# A minibinder for a bacterial Hsp70 family protein

The target is a bacterial Hsp70 family protein, possibly a single domain of it.

Target sequence: MGKVIGIDFGTTFSVIAHVNEHGQPEIIPNLESERITPSVIMFEDNLVTVGKIAKQSARAVPEQIVEFVKREMGKSKVEFFRAFNQKDYSPEELSALVLRKLKQDAETYLNEEVTDAVITVPAYFHDAEREATRNAGKIAGLNVLQVMNEPTAAALAYGYRPVG

Starting binder sequence: SEKEYIAAKLRAAMALLPYADGAKAYKKALRVVARLIEKYENEDDKDEEFLDFLRALYAQLEKEYEEQKKKDAAEANQ

Co-folded model of the target and the binder:
């Protein structure tokens, strides 16, 4: 059985955690040695880049950038898609690109395969958004053990606050 | 953005508490959150939204901690 990680998949950035050798949760830094990962995707020819580099490129190549995908979760491909490299990407598929980077960064840090995740979602997410979150994890190569509510209304306020 | 990172860190970590090492993990999480509440209560210009988040988190962790203590005690009696 591979490692399990906890994921806060945010509208603007994401954070990963794991249970360490002492049985306690702790944060996993990403490949860039940072503790947050911008939830931003950049499409180039046949290359997909997620995170800091994508965020930094947003002003230069905005037509190649996808941001704020979490807002679109639960929508079908008919309701929302982005088209790149002759493929239409649903919100689930776009979110999966972010989750795959998080999985890969965790695998690099842990030097082990990561197979399972628990993903937090806002309490106001309905069945469609929760199913979309599970599906995004599955597409990214994760077994989503649980989709858990964020703590209460205060967590909602922090989940939507602008980066200051 | 420090407060946004703290919130995201706590959310990601809380998701893993059911998979952590028993009541000890919850007790440590409670201590961490208690210290954060104390720190931000002592600021001159208090951020009540962030404090509300921390207090709600503390209350939720207390409930989960008590439930985990019951599970640990039941297992120790086997």
């Amino acid at each position: 059985m591979g490692k399990v990680i906890g994921i806060d998949f945010g509208t603007t950035f994401s954070v990963i955690a794991h249970v360490n050798e002492h049985g306690q949760p702790e944060i996993i830094p990403n490949l860039e040695s940072e503790r947050i990962t911008p939830s931003v995707i950049m499409f180039e020819d046949n290359l997909v880049t997620v995170g800091k580099i994508a965020k930094q490129s947003a002003r230069a190549v905005p037509e190649q950038i996808v941001e704020f995908v979490k807002r679109e979760m639960g929508k079908s491909k008919v309701e929302f898609f982005r088209a790149f490299n002759q493929k239409d990407y649903s919100p689930e598929e776009l979110s999966a690109l972010v989750l795959r980077k998080l999985k890969q960064d965790a695998e690099t840090y842990l030097n082990e395969e990561v197979t399972d995740a628990v993903i937090t979602v806002p309490a106001y997410f309905h069945d469609a958004e929760r199913e979309a979150t599970r599906n995004a994890g599955k597409i990214a190569g994760l077994n989503v053990l649980q989709v858990m509510n964020e703590p209460t209304a205060a967590a909602l306020a922090y989940g939507y606050r602008p980066v200051g | 953005s420090e407060k946004e990172y703290i919130a995201a860190k706590l959310r990601a970590a809380m998701a893993l508490l059911p998979y952590a090492d028993g009541a000890k993990a919850y007790k440590k999480a409670l201590r961490v959150v208690a210290r954060l509440i104390e720190k931000y209560e002592n600021e001159d210009d208090k951020d009540e939204e962030f404090l509300d988040f921390l207090r709600a988190l503390y209350a939720q962790l207390e409930k989960e901690y008590e439930e985990q203590k019951k599970k640990d005690a039941a297992e120790a009696n086997q």

All structures and binding effects described here are predicted by computation, and none has been measured in a laboratory.

## Alanine 12 to methionine

Replacing the binder's alanine 12 with methionine is predicted to weaken binding greatly. Ala12, in the first helix, rests against Val15 in a strand of the target. The variant has no reliable modelled placement, so its contacts are unknown, but a helix lying this close to a strand probably leaves room for little more than a methyl group. The starting sequence remains the best design so far.

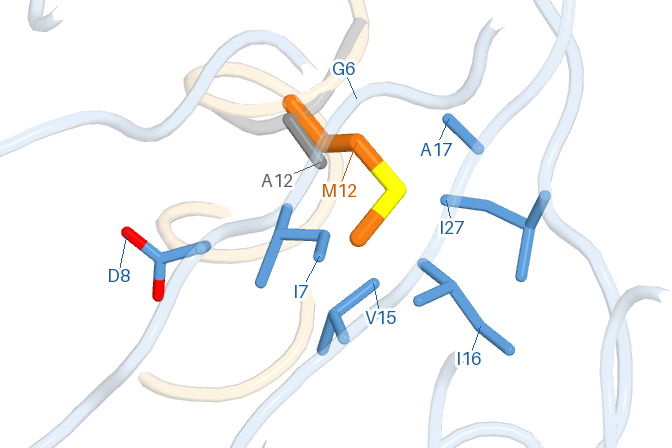
Alanine 12 to methionine, overlaid on the earlier pose near target Val15 and Ala17, with the old side chain gray, the new one orange and target residues blue. Only one of the repeated predictions is pictured each time, with dashes for its possible hydrogen bonds; the text goes by what most predictions agree on, which may be fewer bonds.

## Arginine 11 to lysine, phenylalanine 50 to arginine, aspartate 52 to phenylalanine

These three replacements together are predicted to weaken binding sharply, and none is kept. Binder Arg11 forms a salt bridge with target Asp8 and lies against Glu150 and Pro151. In the third helix, Phe50 packs against the target's Tyr158, while Asp52 only grazes its Ala154. Lysine keeps the charge of arginine but lacks its reach and its broad hydrogen-bonding group. That could matter, as could the loss of the ring at 50, but the variant cannot be placed with confidence and the effects cannot be separated.

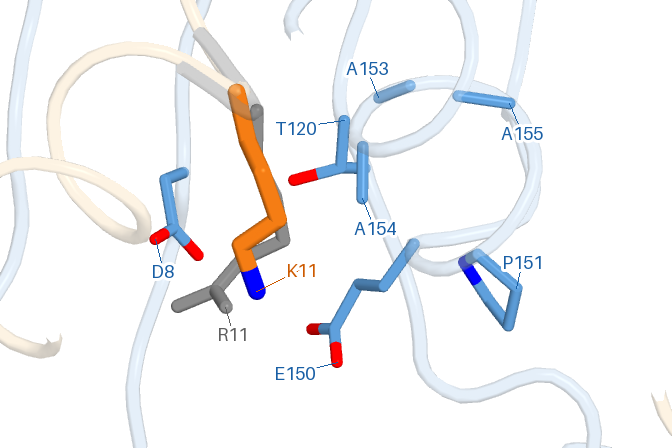
Arginine 11 to lysine, with target Asp8, Glu150 and Pro151.

## Tyrosine 19 to serine

A large loss of binding is predicted when tyrosine 19 becomes serine, and the tyrosine stays. At the end of the binder's first helix, its ring covers target Val118 and Leu145. No dependable pose emerges with serine, which offers a hydroxyl but is presumably too short and polar to cover this hydrophobic patch.

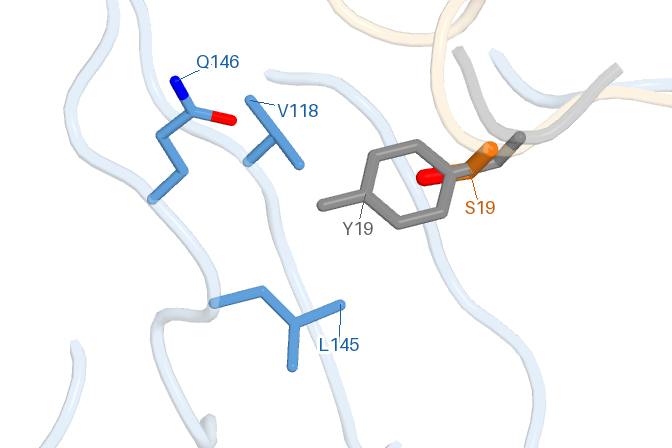
Tyrosine 19 to serine, with target Val118 and Leu145.

## Glutamate 4 to leucine, alanine 8 to serine, leucine 17 to isoleucine

This variant is predicted to weaken binding severely and is set aside. All three positions lie in the binder's first helix: Glu4 touches target Phe13 and Pro162, Ala8 sits against Phe13 and Val15, and Leu17 meets Pro25. The replacements remove a charge, add a hydroxyl in a close-packed spot and bring a branch nearer the helix backbone. With the variant's position uncertain, no single one can be blamed.

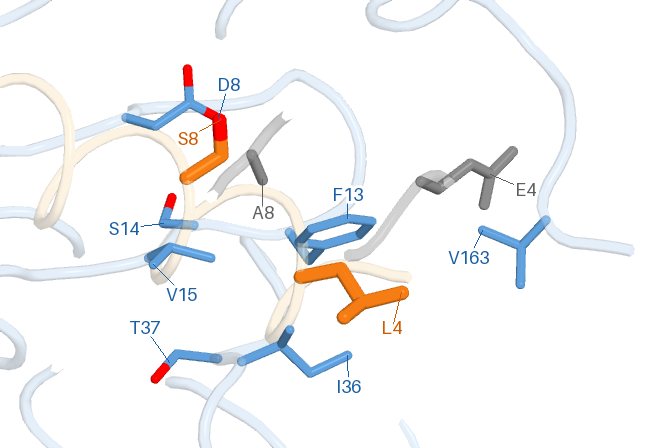
Glutamate 4 to leucine and alanine 8 to serine, overlaid on the earlier pose near target Asp8, Phe13 and Val15.

## Alanine 34 to proline

Changing alanine 34 to proline is predicted to weaken binding greatly, so alanine is retained. This residue of the binder's second helix makes no lasting contact with the target, and the variant yields no trustworthy complex. Proline cannot donate a backbone hydrogen bond, so it probably disrupts a helix that supports the binding face.

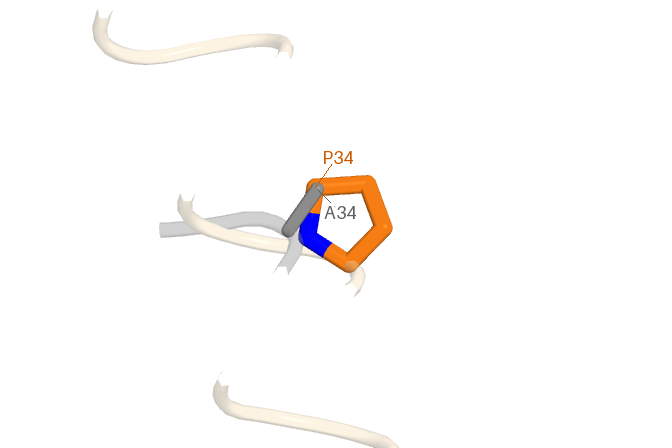
Alanine 34 to proline, overlaid on the earlier pose, with no target residue near enough to draw.

## Phenylalanine 50 to methionine, aspartate 52 to arginine, alanine 56 to asparagine

Predicted binding falls steeply with these three replacements in the binder's third helix, and they are dropped. Phe50 meets target Tyr158 through both packing and a backbone hydrogen bond, Asp52 brushes Ala154, and Ala56 rests on Thr152. The variant gives up a ring, reverses a charge and puts a larger polar group in place of a methyl. Any of these might unsettle the helix, and there is no reliable pose to tell them apart.

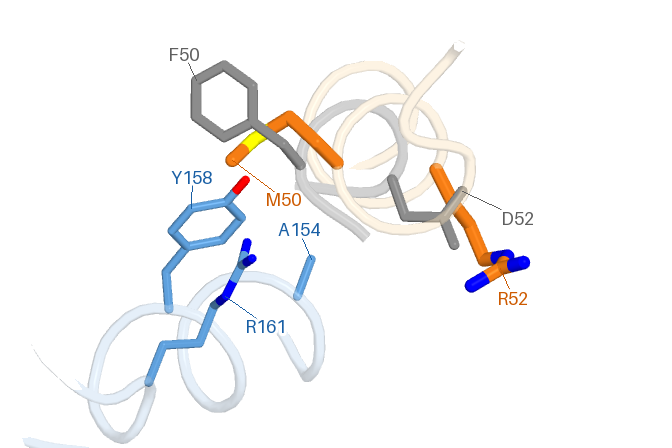
Phenylalanine 50 to methionine and aspartate 52 to arginine, overlaid on the earlier pose near target Ala154, Tyr158 and Arg161.

## Glutamate 4 to tryptophan

Replacing glutamate 4 with tryptophan is predicted to weaken binding, though less drastically than the preceding changes. Binder Glu4 lies against target Phe13 and Pro162, ring-bearing neighbours that might seem to suit an indole. Yet the variant has no well-defined placement, perhaps because this site accommodates a slender, flexible side chain more easily. Glutamate stays.

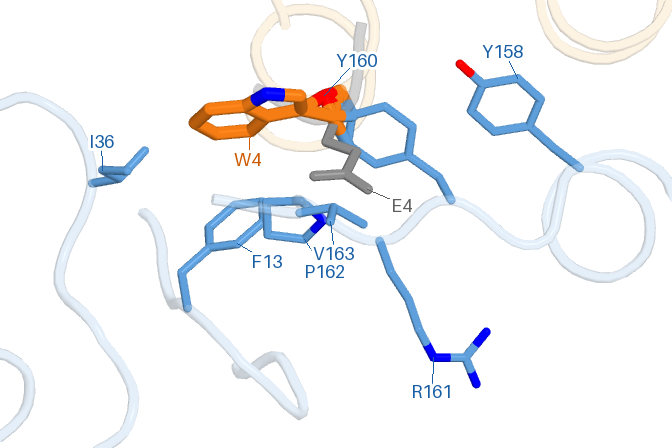
Glutamate 4 to tryptophan, with target Phe13, Tyr158 and Pro162.

## Glutamate 4 to alanine, alanine 25 to lysine, phenylalanine 53 to histidine

Together these replacements are predicted to weaken binding markedly, leaving the best design so far unchanged. Alanine shortens the binder side chain that reaches target Phe13, and lysine adds bulk where the second helix skims target Gly23. Histidine puts a smaller, more polar ring where binder Phe53 meets the target's Ala154, Ala155 and Tyr158. Lost hydrophobic contact is a plausible cause, but the complex is too uncertain to confirm it.

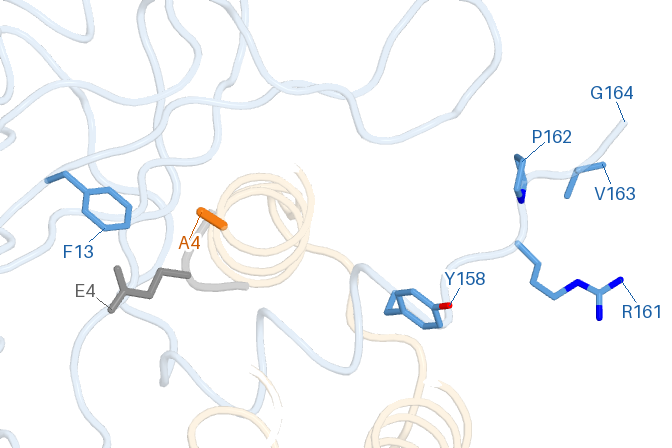
Glutamate 4 to alanine, with target Phe13, Tyr158 and Pro162.

## Alanine 15 to lysine

The replacement of alanine 15 by lysine is predicted to weaken binding greatly and is not kept. Binder Ala15 sits against target Val118, on the same helical face as position 12. The variant finds no convincing pose. Lysine probably asks a tight, nonpolar site to accept both a long chain and a buried charge.

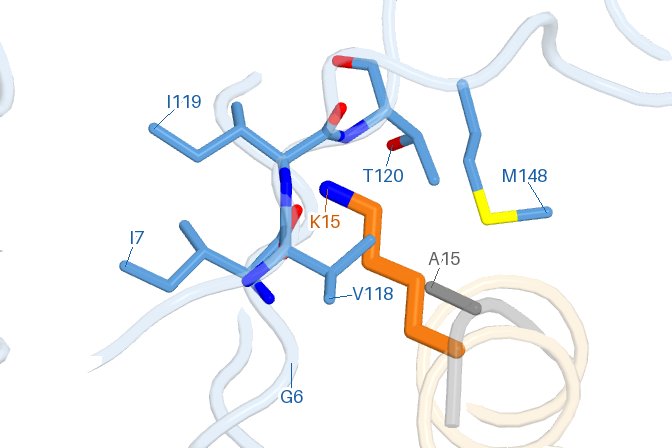
Alanine 15 to lysine, overlaid on the earlier pose near target Val118, Thr120 and Met148.

## Tyrosine 19 to phenylalanine, aspartate 52 to glutamine, glutamine 60 to histidine

This combination leaves predicted binding about the same. Binder Phe19 covers target Val118 and Leu145 just as tyrosine does. Set beside the serine result, this suggests that the ring matters more than the hydroxyl. In the binder's third helix, positions 52 and 60 lose their faint contacts with target Ala154 and Pro151, and Leu57 also leaves Pro151. With no net gain, the starting sequence is still the best design so far.

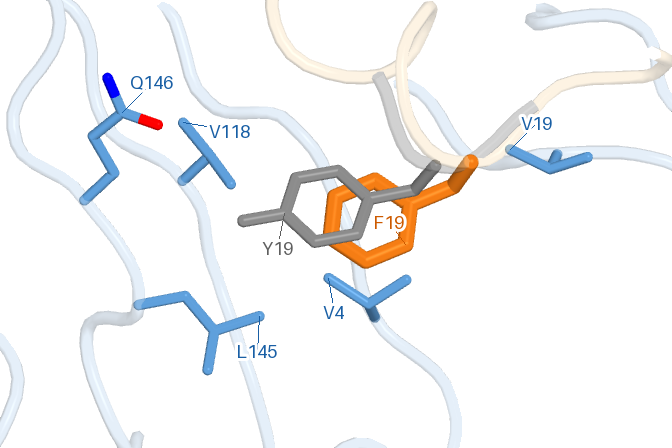
Tyrosine 19 to phenylalanine, with target Val118 and Leu145.

## Leucine 16 to phenylalanine, leucine 17 to methionine, phenylalanine 53 to tyrosine

These replacements are predicted to weaken binding severely, and the variant is discarded. Binder Leu16 nestles among target Ile5, Gly6, Ala17, His18, Val19 and Pro25, with Leu17 also touching Pro25. Phe53 lies apart, against the target's Ala154, Ala155 and Tyr158. A rigid ring may not fit the enclosed space around position 16, although three simultaneous changes and an unresolved pose leave that unproven.

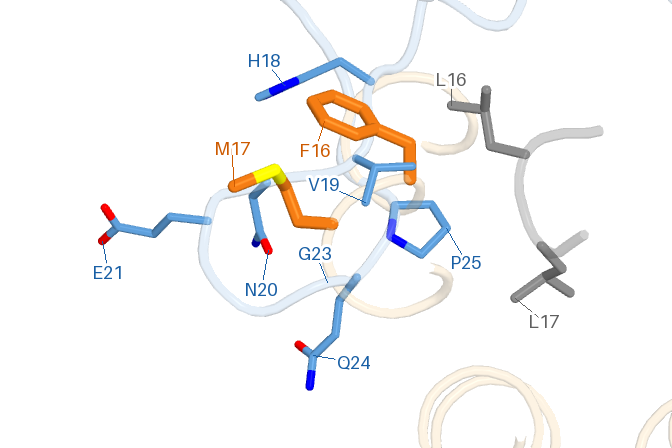
Leucine 16 to phenylalanine and leucine 17 to methionine, overlaid on the earlier pose near target His18, Val19 and Pro25.

## Lysine 3 to valine

Changing lysine 3 to valine is predicted to weaken binding sharply, so lysine stays. Binder Lys3 lies against target Tyr158, and the variant cannot be positioned reliably. Valine is shorter and less suited to a helix, but one lost contact does not readily explain so large an effect.

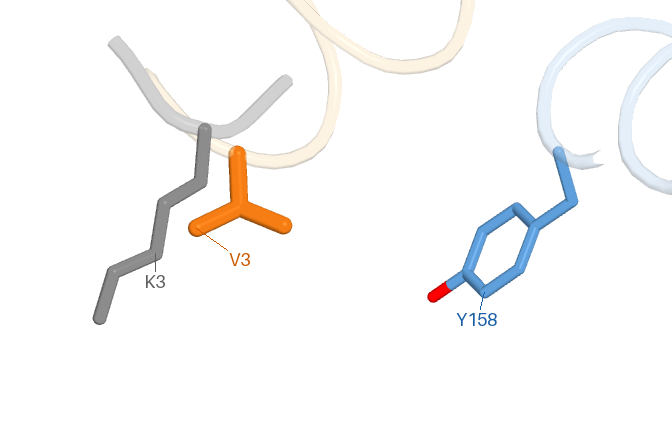
Lysine 3 to valine, with target Tyr158.

## Glutamate 4 to asparagine, arginine 11 to proline, leucine 57 to isoleucine

A large drop in binding is predicted for this variant, which is not carried forward and has no credible pose. Asparagine shortens the binder's reach toward target Phe13, and isoleucine reshapes the third helix's contact with target Pro151. Proline at 11 is the likeliest cause, since it both rules out the salt bridge to target Asp8 and interrupts the first helix, but its effect is not isolated.

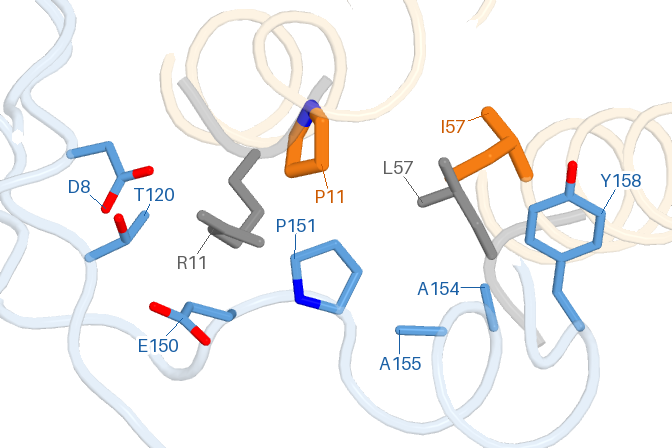
Arginine 11 to proline and leucine 57 to isoleucine, with target Asp8, Glu150 and Pro151.

## Phenylalanine 53 to tyrosine

On its own, phenylalanine 53 to tyrosine is predicted to strengthen binding, and this variant becomes the best design so far. The contacts do not explain the gain well. Binder Phe53 packs against target Ala154, Ala155 and Tyr158, whereas Tyr53 merely brushes Pro151. Elsewhere, binder Leu16 gains a contact with target Val4, hinting at a shift in how the binder sits. The result also suggests that the earlier loss with Tyr53 came from its companion replacements at 16 and 17.

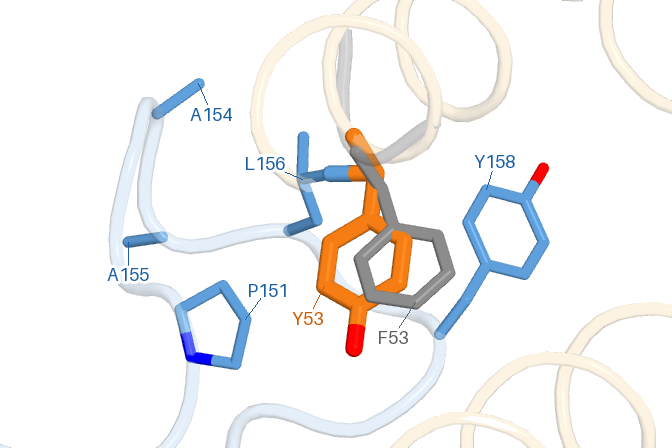
Phenylalanine 53 to tyrosine, with target Pro151, Ala154, Ala155 and Tyr158.

## Alanine 13 to glutamate

Replacing alanine 13 with glutamate is predicted to strengthen binding greatly, giving a new best design so far that also retains Tyr53. Binder Ala13 scarcely reaches target Ala17 and Pro25, but glutamate extends along the strand formed by Pro25, Glu26 and Ile27. It makes no salt bridge, so the benefit probably comes from packing its methylene groups while the carboxylate stays in solvent. Other contacts appear too: binder Ala20 meets target Pro25, binder Tyr53 meets target Ala153, and binder Glu49 forms a salt bridge with target Arg161.

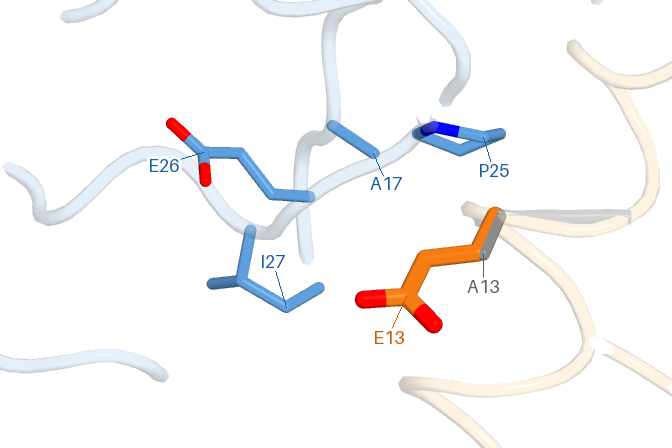
Alanine 13 to glutamate, with target Ala17, Pro25, Glu26 and Ile27.

## Glutamate 4 to glutamine

Glutamate 4 to glutamine makes little difference to predicted binding, and glutamate is retained. In the best design so far, binder Glu4 touches target Phe13 and Tyr158. Glutamine keeps only the Phe13 contact, and binder Tyr53 loses touch with target Ala153. The charge at position 4 thus appears dispensable when the side chain's size and shape are preserved.

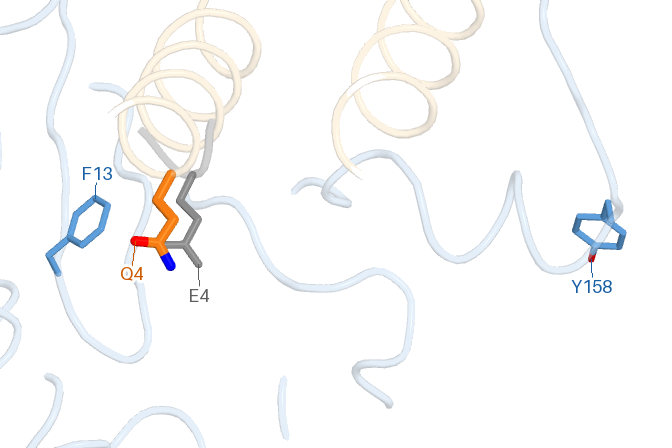
Glutamate 4 to glutamine, with target Phe13 and Tyr158.

## Alanine 8 to serine, tyrosine 53 to phenylalanine, glutamine 60 to arginine

These three replacements are predicted to strengthen binding, and all are kept alongside Glu13. Binder Ser8 preserves alanine's packing against target Phe13 and Val15 and adds a hydrogen bond to Asp8, so serine can fit here despite its presence in an earlier, unfavorable combination. Binder Arg60 hydrogen bonds to the backbone of target Asn149, where glutamine only skimmed Pro151. Back as phenylalanine, binder residue 53 keeps its contact with target Pro151 but loses Ala153 and Ala154.

Binder Met14 also gains target Met148 and Glu150, and binder Ala56 gains target Pro151, while the salt bridge from binder Glu49 disappears. The new hydrogen bonds are a plausible source of the improvement, but the credit belongs to the combination.

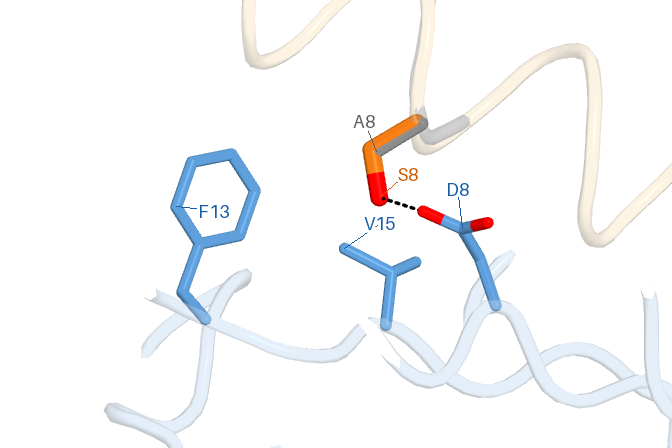
Alanine 8 to serine, with target Asp8, Phe13 and Val15.

## The final design

The best design overall differs from the start by alanine 8 to serine, alanine 13 to glutamate and glutamine 60 to arginine. It is predicted to bind much more strongly, and its interface is modelled with confidence.

Final binder sequence: SEKEYIASKLRAEMALLPYADGAKAYKKALRVVARLIEKYENEDDKDEEFLDFLRALYARLEKEYEEQKKKDAAEANQ

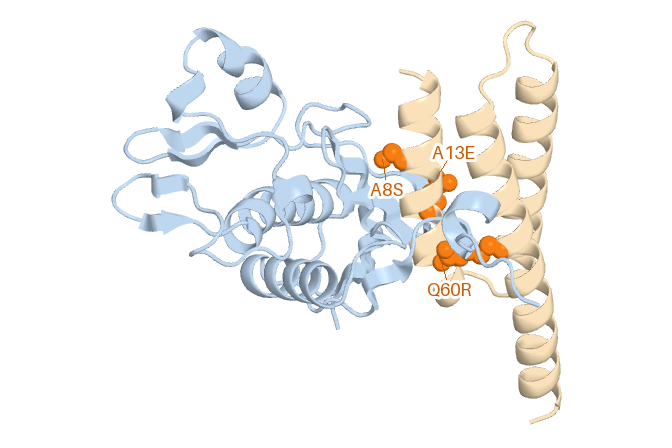
The whole final complex, with the target pale blue, the binder pale orange and the side chains that differ from the start as orange spheres.

## What the predictions favor at this target

The binder's first helix carries most of the interface. The predictions favor small residues where it lies closest to the target: alanine at 12 and 15, facing target Val15 and Val118, and serine or alanine at 8. Larger hydrophobic groups belong near the helix end, with Leu16 among the target's strands and an aromatic ring at 19 over target Val118 and Leu145.

The clearest single gain comes from glutamate at binder position 13, whose longer side chain reaches target Pro25 and Glu26. Position 4 accepts glutamate or glutamine against target Phe13. The target's Asp8 pairs with binder Arg11 and Ser8, although neither is tested alone.

The binder's third helix covers the target loop around Pro151, using phenylalanine or tyrosine at 53, Ala56 and Leu57, with Arg60 reaching the backbone of target Asn149. Which ring suits position 53 may depend on the surrounding sequence.

The predictions argue against long side chains at binder positions 12 and 15, loss of the ring at 19, tryptophan at 4 and valine at 3. They also disfavor proline within a helix, even one placed well away from the target.